# An antibody Fv against the UPF0246 protein Cphy_1568

The surface covered in this study was a patch of loops and helices on Cphy_1568, a UPF0246 protein from Lachnoclostridium phytofermentans. Leucines and prolines lay there among charged and polar side chains. Nothing was measured: every structure was a computer model, and every effect on binding was predicted from the modelled interface.

Target sequence: MRIIISPAKKMVENIEALPVCGEPSFIDQTNQLLTYLKSLSYEEAKEIWNCNDQLATMNFERIASMNLKTKLTPAILSYQGIQYQYMAPEVLEKDQLEYIQEHLYILSGFYGILKPLDGVTAYRLEMQAKVNLSDKKDLYEFWGSLLYNKLREETDFILNLASKEYSKCIERYVTEDVRLVTCVFGERKGEKVIEKGTYAKMARGEMVRYMAEHKISTMSEVKKFDRLDFSYDENLSNETKLVFLKGESNVRDRK

Starting Fv: VH: EVQLLESGGGLVQPGGSLRLSCAASGFTFSSYAMSWVRQAPGKGLEWVSAISGSGGRTYYADSVKGRFTISRDNSKNTLYLQMNSLRAEDTAVYYCAKRGYSYGFYFDYWGQGTLVTVSS VL: NFMLTQPHSVSESPGKTVTISCTRSSGSIASNYVQWYQQRPGSSPTTVIYEDNQRPSGVPDRFSGSIDSSSNSASLTISGLKTEDEADYYCQSYDSSNHVVFGGGTKLTVL

Folding the sequences together gives this model.
């Protein structure tokens, strides 16, 4: 079983709370992207980053001085945001760290796919960015089937905890010999399930931690997830989708 | 280069409150879990509380759970311990401790400590 | 959850070898890493062993750590004892709930 998660936009560098234990699998492709980004004008780069001038200036200078081999930070510590706050990788125990290093992959527009303790440098490049590298019009074309093929070599079962933006890199190429199962974290609103991005990110981080704490290896164990007032809903779920519902206003309506 | 400086200790009556602070420098504070560890006079070390680098997870020893609150302000590089409903048994030197570079929980740097005395 | 038991005191002559034990009361000593701290009078603790048997930079190689699963214990061994090694020594581990546990401490006297 392998688990995929999204990165975050915000990253920090030079964190030594955990060791760097590897190099990104597609560092050559990352070098191609870096060379491309360094060739852009400020206005072209700002358009790709889709951000204000303050962020664009910071990232333009970052790219100009970037070295993929120095000042490396473990990927799982470098990404910042609510998902990573709830995962809290710096307080995982020995066997839990071993579990995530074996089972967890972080998807990245810049690196493609990362093990948690791969050494990275801070960047800004969302998977939806409209790059123009040779004849590739976006990062989905650039990465093609590379990321899925990497996962397929290691497992026949992928648990998807990534956002659609990132999981699309895998979903487009899934073959019949690999089971891809998506976890959905939402609230019931009438007869519909509504995903709130903040709660979904919290739950994805918490699910990773839950799985590491219990060394989850089966679908039945995943279905037992009940943190943050979520519970598995069998009626809304199927063979490729596990739906977890936050208690139906129960916390708010029960006194 | 790593420095941890505790402050806020002092004399307080039973049932009173104190807030300890630990000013941190020489490392990226927000990336490391932090702990409070105490030592009663002439006694051994006792872990009190821990907090994750982001502040999203907190842990407490049973002896202080419900009375003490650990927190951090990553913009000020400062760790806090709010101590309420203090008892004579809480009399100790309180150390601020930084998690080290390790797969396990170990403390690579310790502050000098601040004395809390709970006495009538 | 569990306790770590150390002898209250040990003593030995300069140049000799001493071993300080740390026995876990429940669950396996091997489940989580064991650390050892030295505390001289009036000073803060300093690490002498982490991750069962690793030495921080600057700690002499006469300090060593080990794990014995059959006795469910960890040991700190100090060879070539020096008078400067006279201190209190604490073992430390943690449980599955991320609670940190210290041993009761051992006073080492170098005679």
């Amino acid at each position: 079983m392998r688990i995929i998660i999204s990165p975050a936009k915000k990253m920090v560098e030079n964190i030594e709370a955990l060791p760097v234990c590897g190099e990104p699998s597609f560092i050559d492709q990352t070098n191609q992207l870096l060379t491309y980004l360094k060739s852009l004008s400020y206005e072209e780069a700002k358009e790709i980053w889709n951000c204000n001038d303050q962020l664009a200036t910071m990232n333009f200078e970052r790219i100009a001085s970037m070295n993929l081999k120095t000042k490396l930070t473990p990927a799982i510590l470098s990404y910042q945001g609510i998902q990573y706050q709830y995962m809290a990788p710096e307080v995982l125990e020995k066997d839990q760290l071993e579990y995530i290093q074996e089972h967890l992959y972080i998807l990245s527009g810049f690196y493609g796919i990362l093990k948690p303790l791969d050494g990275v440098t801070a960047y800004r490049l969302e998977m939806q960015a409209k790059v123009n590298l040779s004849d590739k019009k976006d990062l989905y074309e650039f990465w093609g089937s590379l990321l899925y093929n990497k996962l397929r070599e290691e497992t026949d079962f992928i648990l998807n905890l990534a956002s659609k933006e990132y999981s699309k890199c895998i979903e487009r190429y899934v073959t019949e010999d690999v089971r891809l199962v998506t976890c959905v974290f939402g609230e019931r609103k009438g007869e519909k399930v509504i995903e709130k991005g903040t709660y979904a990110k919290m739950a994805r981080g918490e699910m990773v931690r839950y799985m590491a704490e219990h060394k989850i290896s089966t679908m039945s164990e995943v279905k037992k997830f009940d943190r943050l007032d979520f519970s598995y809903d069998e009626n809304l779920s199927n063979e490729t989708k596990l739906v977890f519902l936050k208690g139906e206003s129960n916390v708010r309506d029960r006194k | 280069e790593v420095q941890l400086l505790e402050s806020g200790g002092g004399l307080v009556q039973p049932g009173g409150s104190l807030r300890l602070s630990c000013a941190a420098s020489g490392f990226t504070f927000s990336s490391y879990a932090m702990s409070w560890v105490r030592q009663a006079p002439g006694k051994g070390l006792e872990w009190v509380s821990a907090i994750s680098g982001s502040g999203g997870r907190t842990y407490y020893a049973d002896s202080v759970k419900g009375r003490f609150t650990i927190s951090r302000d990553n913009s000020k590089n400062t760790l806090y311990l709010q101590m309420n409903s203090l008892r004579a048994e809480d009399t100790a030197v309180y150390y601020c401790a930084k998690r080290g570079y390790s797969y396990g929980f170990y403390f690579d740097y310790w502050g000098q400590g601040t004395l809390v005395t709970v006495s009538s | 959850n569990f306790m770590l038991t150390q002898p209250h005191s040990v003593s030995e002559s300069p140049g000799k070898t001493v071993t300080i034990s740390c026995t876990r009361s429940s669950g396996s000593i091997a489940s989580n890493y064991v650390q050892w701290y030295q505390q001289r009078p009036g000073s803060s603790p300093t690490t002498v062993i982490y991750e069962d048997n690793q030495r921080p930079s600057g700690v002499p190689d006469r300090f060593s750590g080990s794990i014995d699963s059959s006795s469910n214990s960890a040991s700190l061994t100090i060879s070539g004892l020096k008078t400067e090694d006279e201190a209190d020594y604490y073992c430390q581990s943690y449980d599955s709930s991320n609670h940190v546990v210290f041993g009761g401490g051992t006073k080492l006297t170098v005679l």

Antibody residues carry the label HC (heavy chain) or LC (light chain), and all others belong to the target. Numbering is sequential along each chain, not by an antibody scheme. Each mutant was built on and compared with the incumbent, the best design so far. The first incumbent was the starting Fv, which could not be placed reliably on the target.

## 1. HC A33S and HC Y103W

HC A33S added a hydroxyl to CDR-H1, and HC Y103W enlarged an aromatic ring in CDR-H3. Neither original residue had known contacts. Predicted binding was unchanged and remained poor. The mutant found no dependable position either, and was set aside.

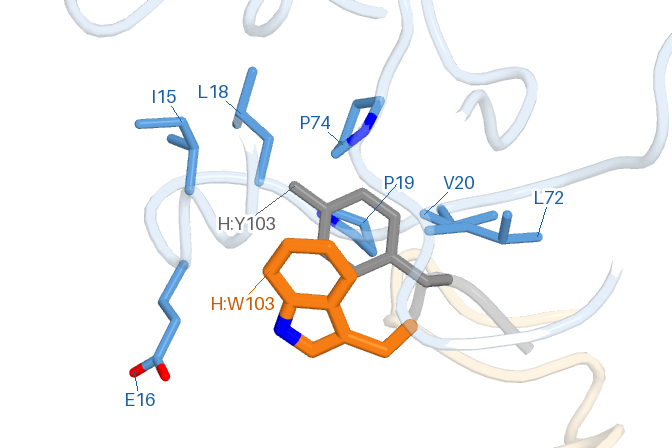
HC Y103W near target L18, P19 and P74, with the previous binder overlaid on the new pose; the old side chain is gray, the new one orange and the target blue. Throughout, dashed lines are the polar contacts of just the one model drawn; some don't hold up in repeat predictions, and the text doesn't count them.

## 2. HC A33S, HC Y103W and LC S31R

The same pair was joined by LC S31R, which put a positive charge in CDR-L1 in place of a serine with no assignable partner. Predicted affinity stayed as low as before. The placement was still too uncertain to interpret, and the starting Fv remained the incumbent.

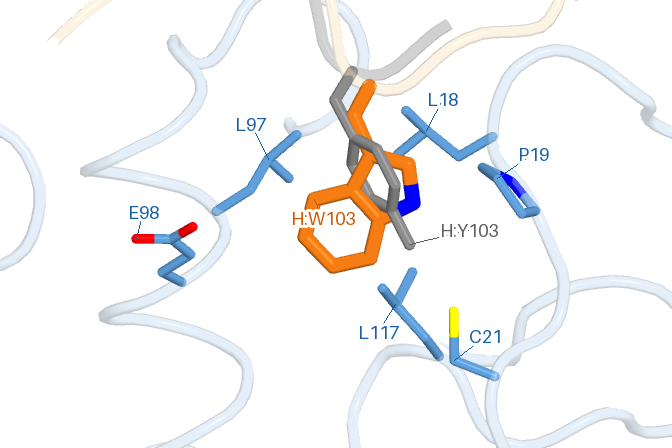
HC Y103W with target L18, P19, L97 and L117.

## 3. HC F105Y and LC S97Y

Tyrosines entered CDR-H3 through HC F105Y and CDR-L3 through LC S97Y, at positions whose contacts were unknown. The mutant came out level with the start in the prediction. It showed no trustworthy binding mode, and neither tyrosine was kept.

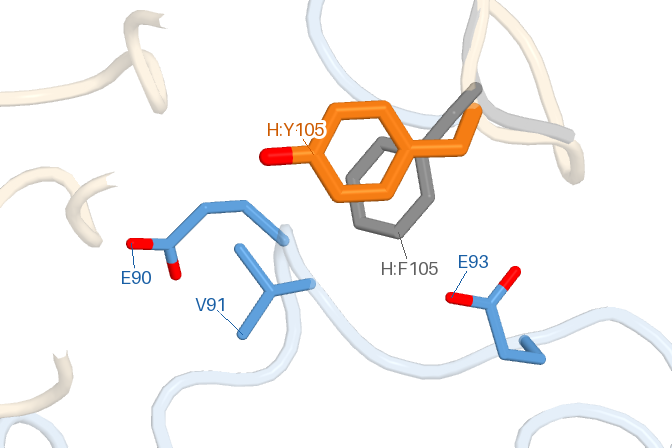
HC F105Y with target E90, V91 and E93.

## 4. HC Y101R, HC Y103W and LC N98R

HC Y101R and LC N98R placed arginines in CDR-H3 and CDR-L3, alongside HC Y103W. What the replaced residues touched could not be established. The modelled interaction was just as poor as the incumbent's. The added charge and ring area left the orientation unresolved, and the mutations were dropped.

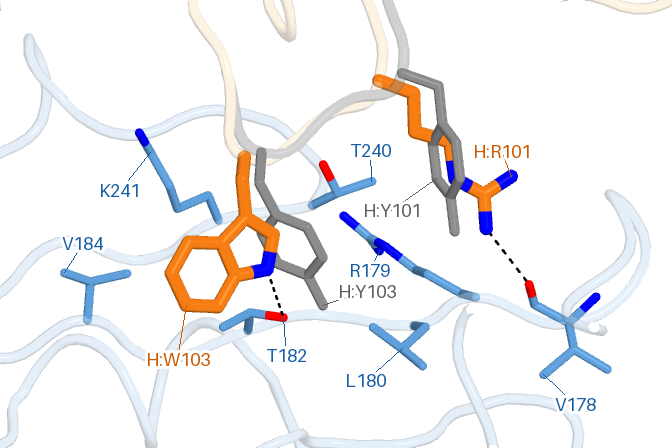
HC Y103W and HC Y101R near target R179, L180, T182 and K241, with the previous binder overlaid on the new pose.

## 5. HC Y101R, LC S31R and LC N98R

This mutant combined HC Y101R, LC S31R and LC N98R, replacing neutral residues that had no defined partners. Predicted binding was improved, and all three arginines passed into the new incumbent.

The placement remained uncertain, so contacts could not explain the gain. Positive charge may have suited a patch bearing target E16, E90, E93 and D95. Each arginine had appeared earlier in other company without benefit, and none could be credited alone.

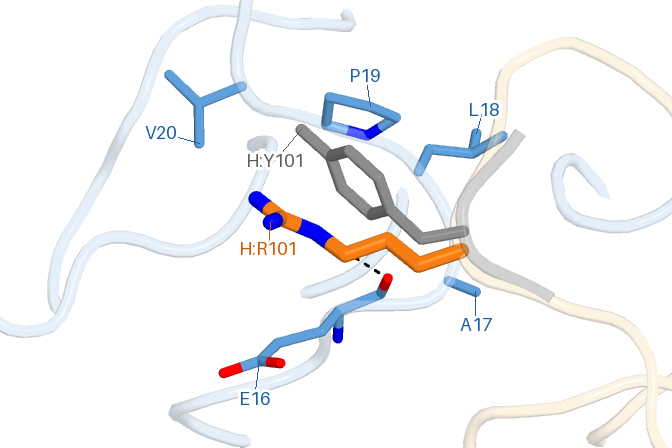
HC Y101R beside the target stretch from E16 to V20.

## 6. HC S54Y, HC Y103W and HC G104Y

HC S54Y in CDR-H2, with HC Y103W and HC G104Y in CDR-H3, added aromatic surface at positions whose contacts were still undefined. Predicted affinity rose, and the mutant became the incumbent.

The Fv now had a credible position. HC W103 nestled against target L18, P74, L77, P89, L97 and L117 and hydrogen-bonded to the backbone of P19. HC Y104 lay against target K94 and L97, while HC Y54 only grazed Q85.

An indole offers a broad nonpolar face and an NH donor, a good match for a hydrophobic hollow with exposed backbone. Yet HC Y103W had not helped in mutants 1, 2 or 4, so any benefit probably depended on the new tyrosines or the full set of arginines.

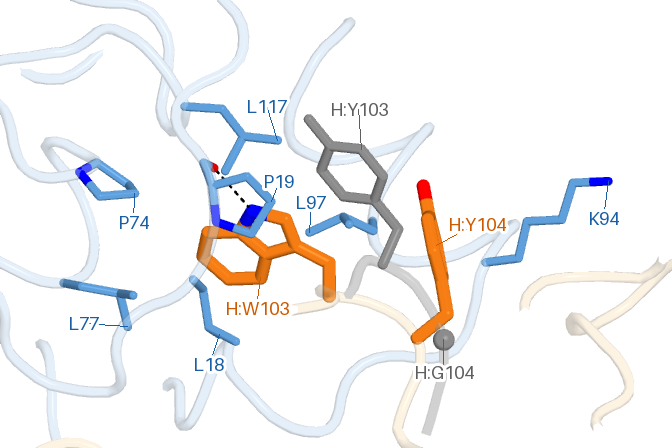
HC Y103W and HC G104Y among target L18, P19, P74, L77, K94, L97 and L117.

## 7. HC R99W, HC Y104W and LC D95R

HC R99W replaced an arginine that rested on target E90 and hydrogen-bonded to its backbone. HC Y104W enlarged the ring lying against target K94 and L97, and LC D95R reversed a negative charge close to target E93. The modelled interaction got far weaker, and the incumbent stood.

The Fv no longer had a reliable placement. Losing the arginine beside an acidic residue, or crowding CDR-H3 with indoles, may have outweighed any relief of charge repulsion.

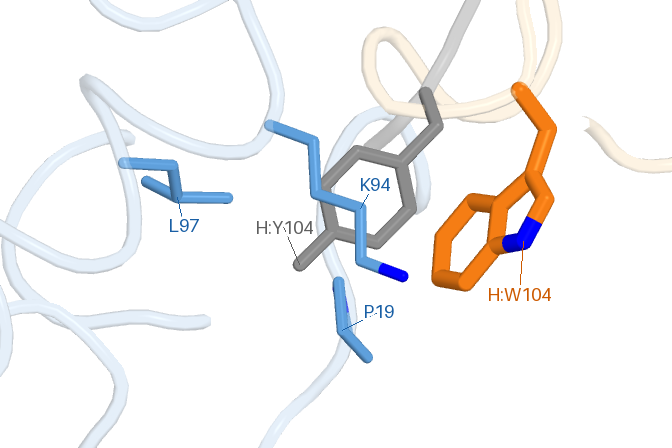
HC Y104W with target P19, K94 and L97.

## 8. HC Y32F, HC Y104D and LC N32H

HC Y32F altered a residue that brushed target E16 and A17, and LC N32H one in faint contact with E93 and K94. HC Y104D exchanged the ring on target K94 and L97 for a carboxylate. Predicted affinity fell sharply, and the mutant was discarded.

No new contacts could be trusted. Aspartate might in principle pair with a lysine, but it cannot cover a leucine or the lysine's hydrocarbon stem as a ring does. That was a plausible cause, although the other mutations could have contributed.

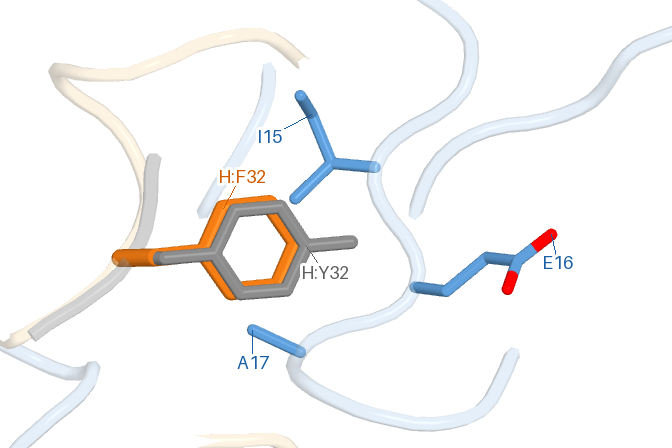
HC Y32F near target I15, E16 and A17, with the previous binder overlaid on the new pose.

## 9. HC A33S, HC A50Y, LC R55K and LC V100Y

HC A33S, HC A50Y, LC R55K and LC V100Y fell in CDR-H1, H2, L2 and L3, respectively. None of the old residues touched the target consistently. The mutant came out far ahead in the prediction, and all four mutations were carried forward.

HC S33 hydrogen-bonded to target E16 and HC Y50 leaned on V91, whereas LC K55 and LC Y100 made no lasting contact. Elsewhere, LC N32 and LC S96 gained hydrogen bonds to target E93, and the LC A30 backbone gained one to K94. Close approaches of like charges disappeared between HC R57 and target R209, and between LC D95 and target E93.

The alanines had probably left room for a hydroxyl beside a carboxylate and a ring beside a valine. No mutation was isolated, however, and HC A33S had brought no gain in mutants 1 and 2, which lacked a settled position.

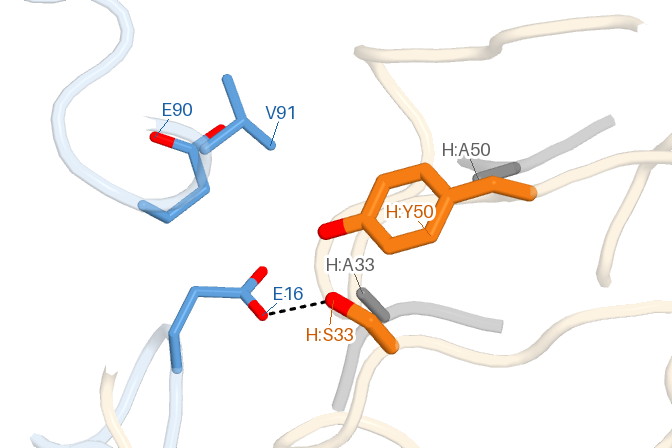
HC A33S and HC A50Y with target E16, E90 and V91.

## 10. HC S31F and HC W103V

HC S31F replaced a serine hydrogen-bonded to the target backbone at N14 and A17. HC W103V put a small branched side chain where the indole met the leucine and proline cluster. Predicted binding was greatly reduced, and the incumbent was retained.

The binding mode became uncertain again. Valine, though hydrophobic, probably could not fill the hollow, and it lacks the indole's hydrogen-bond donor. The phenylalanine may also have disrupted the close approach of CDR-H1.

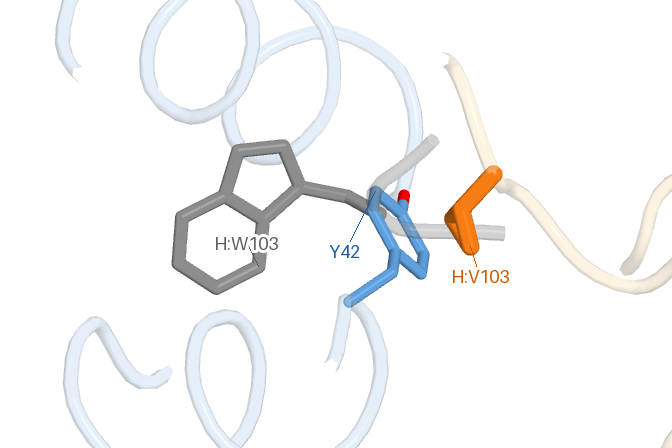
HC W103V near target Y42, with the previous binder overlaid on the new pose.

## 11. HC T28K, HC Y54S and LC Q54E

HC T28K and LC Q54E introduced charges at positions without regular target contact. HC Y54S restored serine where the antibody backbone hydrogen-bonded to target E16. Predicted affinity was probably lower, so the mutations were not adopted.

HC K28 only skimmed target I15 and E16, HC S54 had no stable partner, and HC W103 lost touch with P89. New packing appeared against target E90, E93 and D95. These mixed changes pointed to no clear cause.

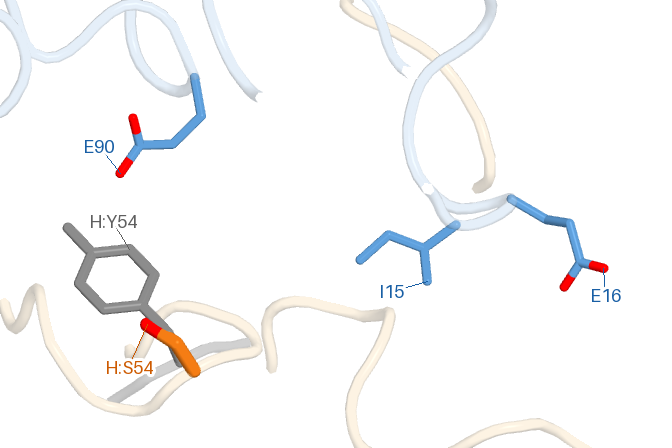
HC Y54S with target I15, E16 and E90.

## 12. HC Y54S and HC G56S

HC Y54S, at the backbone contact with target E16, was now paired with HC G56S, at a CDR-H2 glycine with no consistent contact. Predicted binding was essentially unchanged, and the incumbent stayed.

HC S54 grazed target E16, HC S56 found no partner, and HC W103 again parted from P89. The ring of HC Y54 therefore seemed dispensable, as might be expected of a residue that bonded through its backbone.

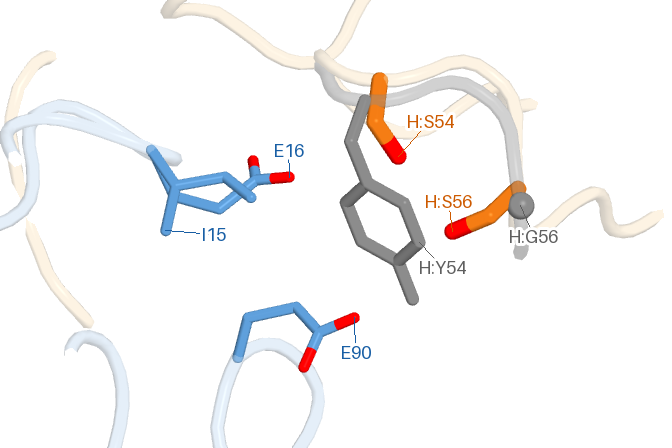
HC Y54S and HC G56S with target I15, E16 and E90.

## 13. HC Y54S and HC G56Y

HC Y54S again removed the ring near target E16, while HC G56Y put one on the unengaged glycine. The modelled interaction was about as strong as the incumbent's, and neither change was kept.

HC Y56 settled against target Q85 and HC F105 reached L92. However, HC R57 left target V91, HC R101 left A17 and P19, and LC D95 moved close to E93. Gains and losses apparently cancelled.

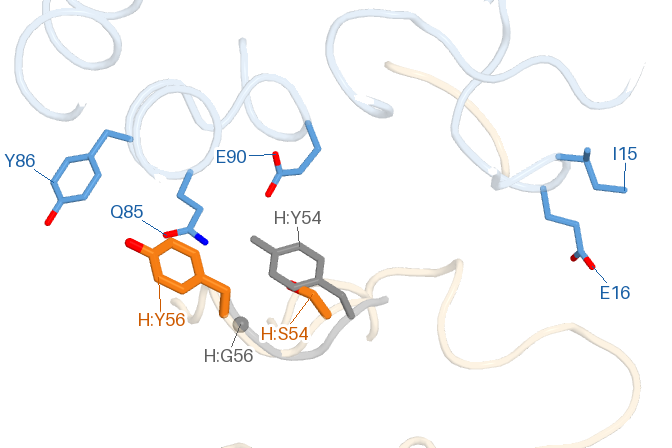
HC Y54S and HC G56Y with target E16, Q85, Y86 and E90.

## 14. HC Y54S and LC S97Y

HC Y54S, beside target E16, was combined with LC S97Y, at a CDR-L3 serine without a persistent partner. This mutant came out far behind in the prediction and was rejected.

LC Y97 hydrogen-bonded to target E213 and R227, outside the main patch, and CDR-H1 gained backbone hydrogen bonds. Meanwhile HC R57, HC R101 and HC W103 lost their packing on target V91, P19 and P89, respectively.

Because HC Y54S had been tolerated in mutants 12 and 13, LC S97Y was the likelier cause. It may have shifted the Fv out of a fit that did not yet exist in mutant 3. Similar packing losses had been tolerated separately, though, so the contacts only partly explained the drop.

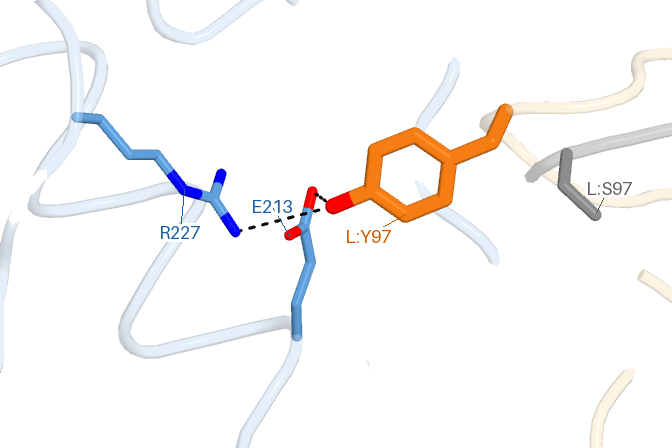
LC S97Y with target E213 and R227.

## What the target favored

The best design was mutant 9, far ahead of the start in predicted binding, with an interface modelled at moderate confidence. Its HC carried A33S, A50Y, S54Y, Y101R, Y103W and G104Y, and its LC carried S31R, R55K, N98R and V100Y.

Final Fv: VH: EVQLLESGGGLVQPGGSLRLSCAASGFTFSSYSMSWVRQAPGKGLEWVSYISGYGGRTYYADSVKGRFTISRDNSKNTLYLQMNSLRAEDTAVYYCAKRGRSWYFYFDYWGQGTLVTVSS VL: NFMLTQPHSVSESPGKTVTISCTRSSGSIARNYVQWYQQRPGSSPTTVIYEDNQKPSGVPDRFSGSIDSSSNSASLTISGLKTEDEADYYCQSYDSSRHYVFGGGTKLTVL

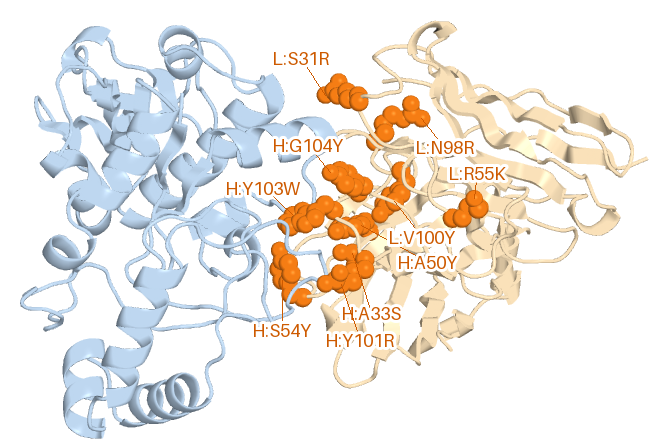
The whole final complex, with the target pale blue, the binder pale orange and side chains that differ from the start as orange spheres.

The predictions favored an aromatic centre: tryptophan at HC 103 in the target's leucine and proline cluster, tyrosine at HC 104 over K94 and L97, and HC Y50, HC Y59 and HC F105 around V91. Around it they favored small polar residues, with HC S31 bonding to the target backbone, HC S33 to E16, and LC N32 and LC S96 to E93. Arginines suited the acidic residues, as HC R57 formed a salt bridge with target E90, HC R99 held that residue's backbone, and LC R31 paired with target D95.

HC 54 and HC 56 accepted either small or aromatic residues. The predictions disfavored combinations that shrank HC W103, replaced HC Y104, or put bulky rings at HC 31, HC 99 or LC 97, although none of these changes was tested alone. Extra contacts at the edge brought no predicted gain when central packing was lost along with them.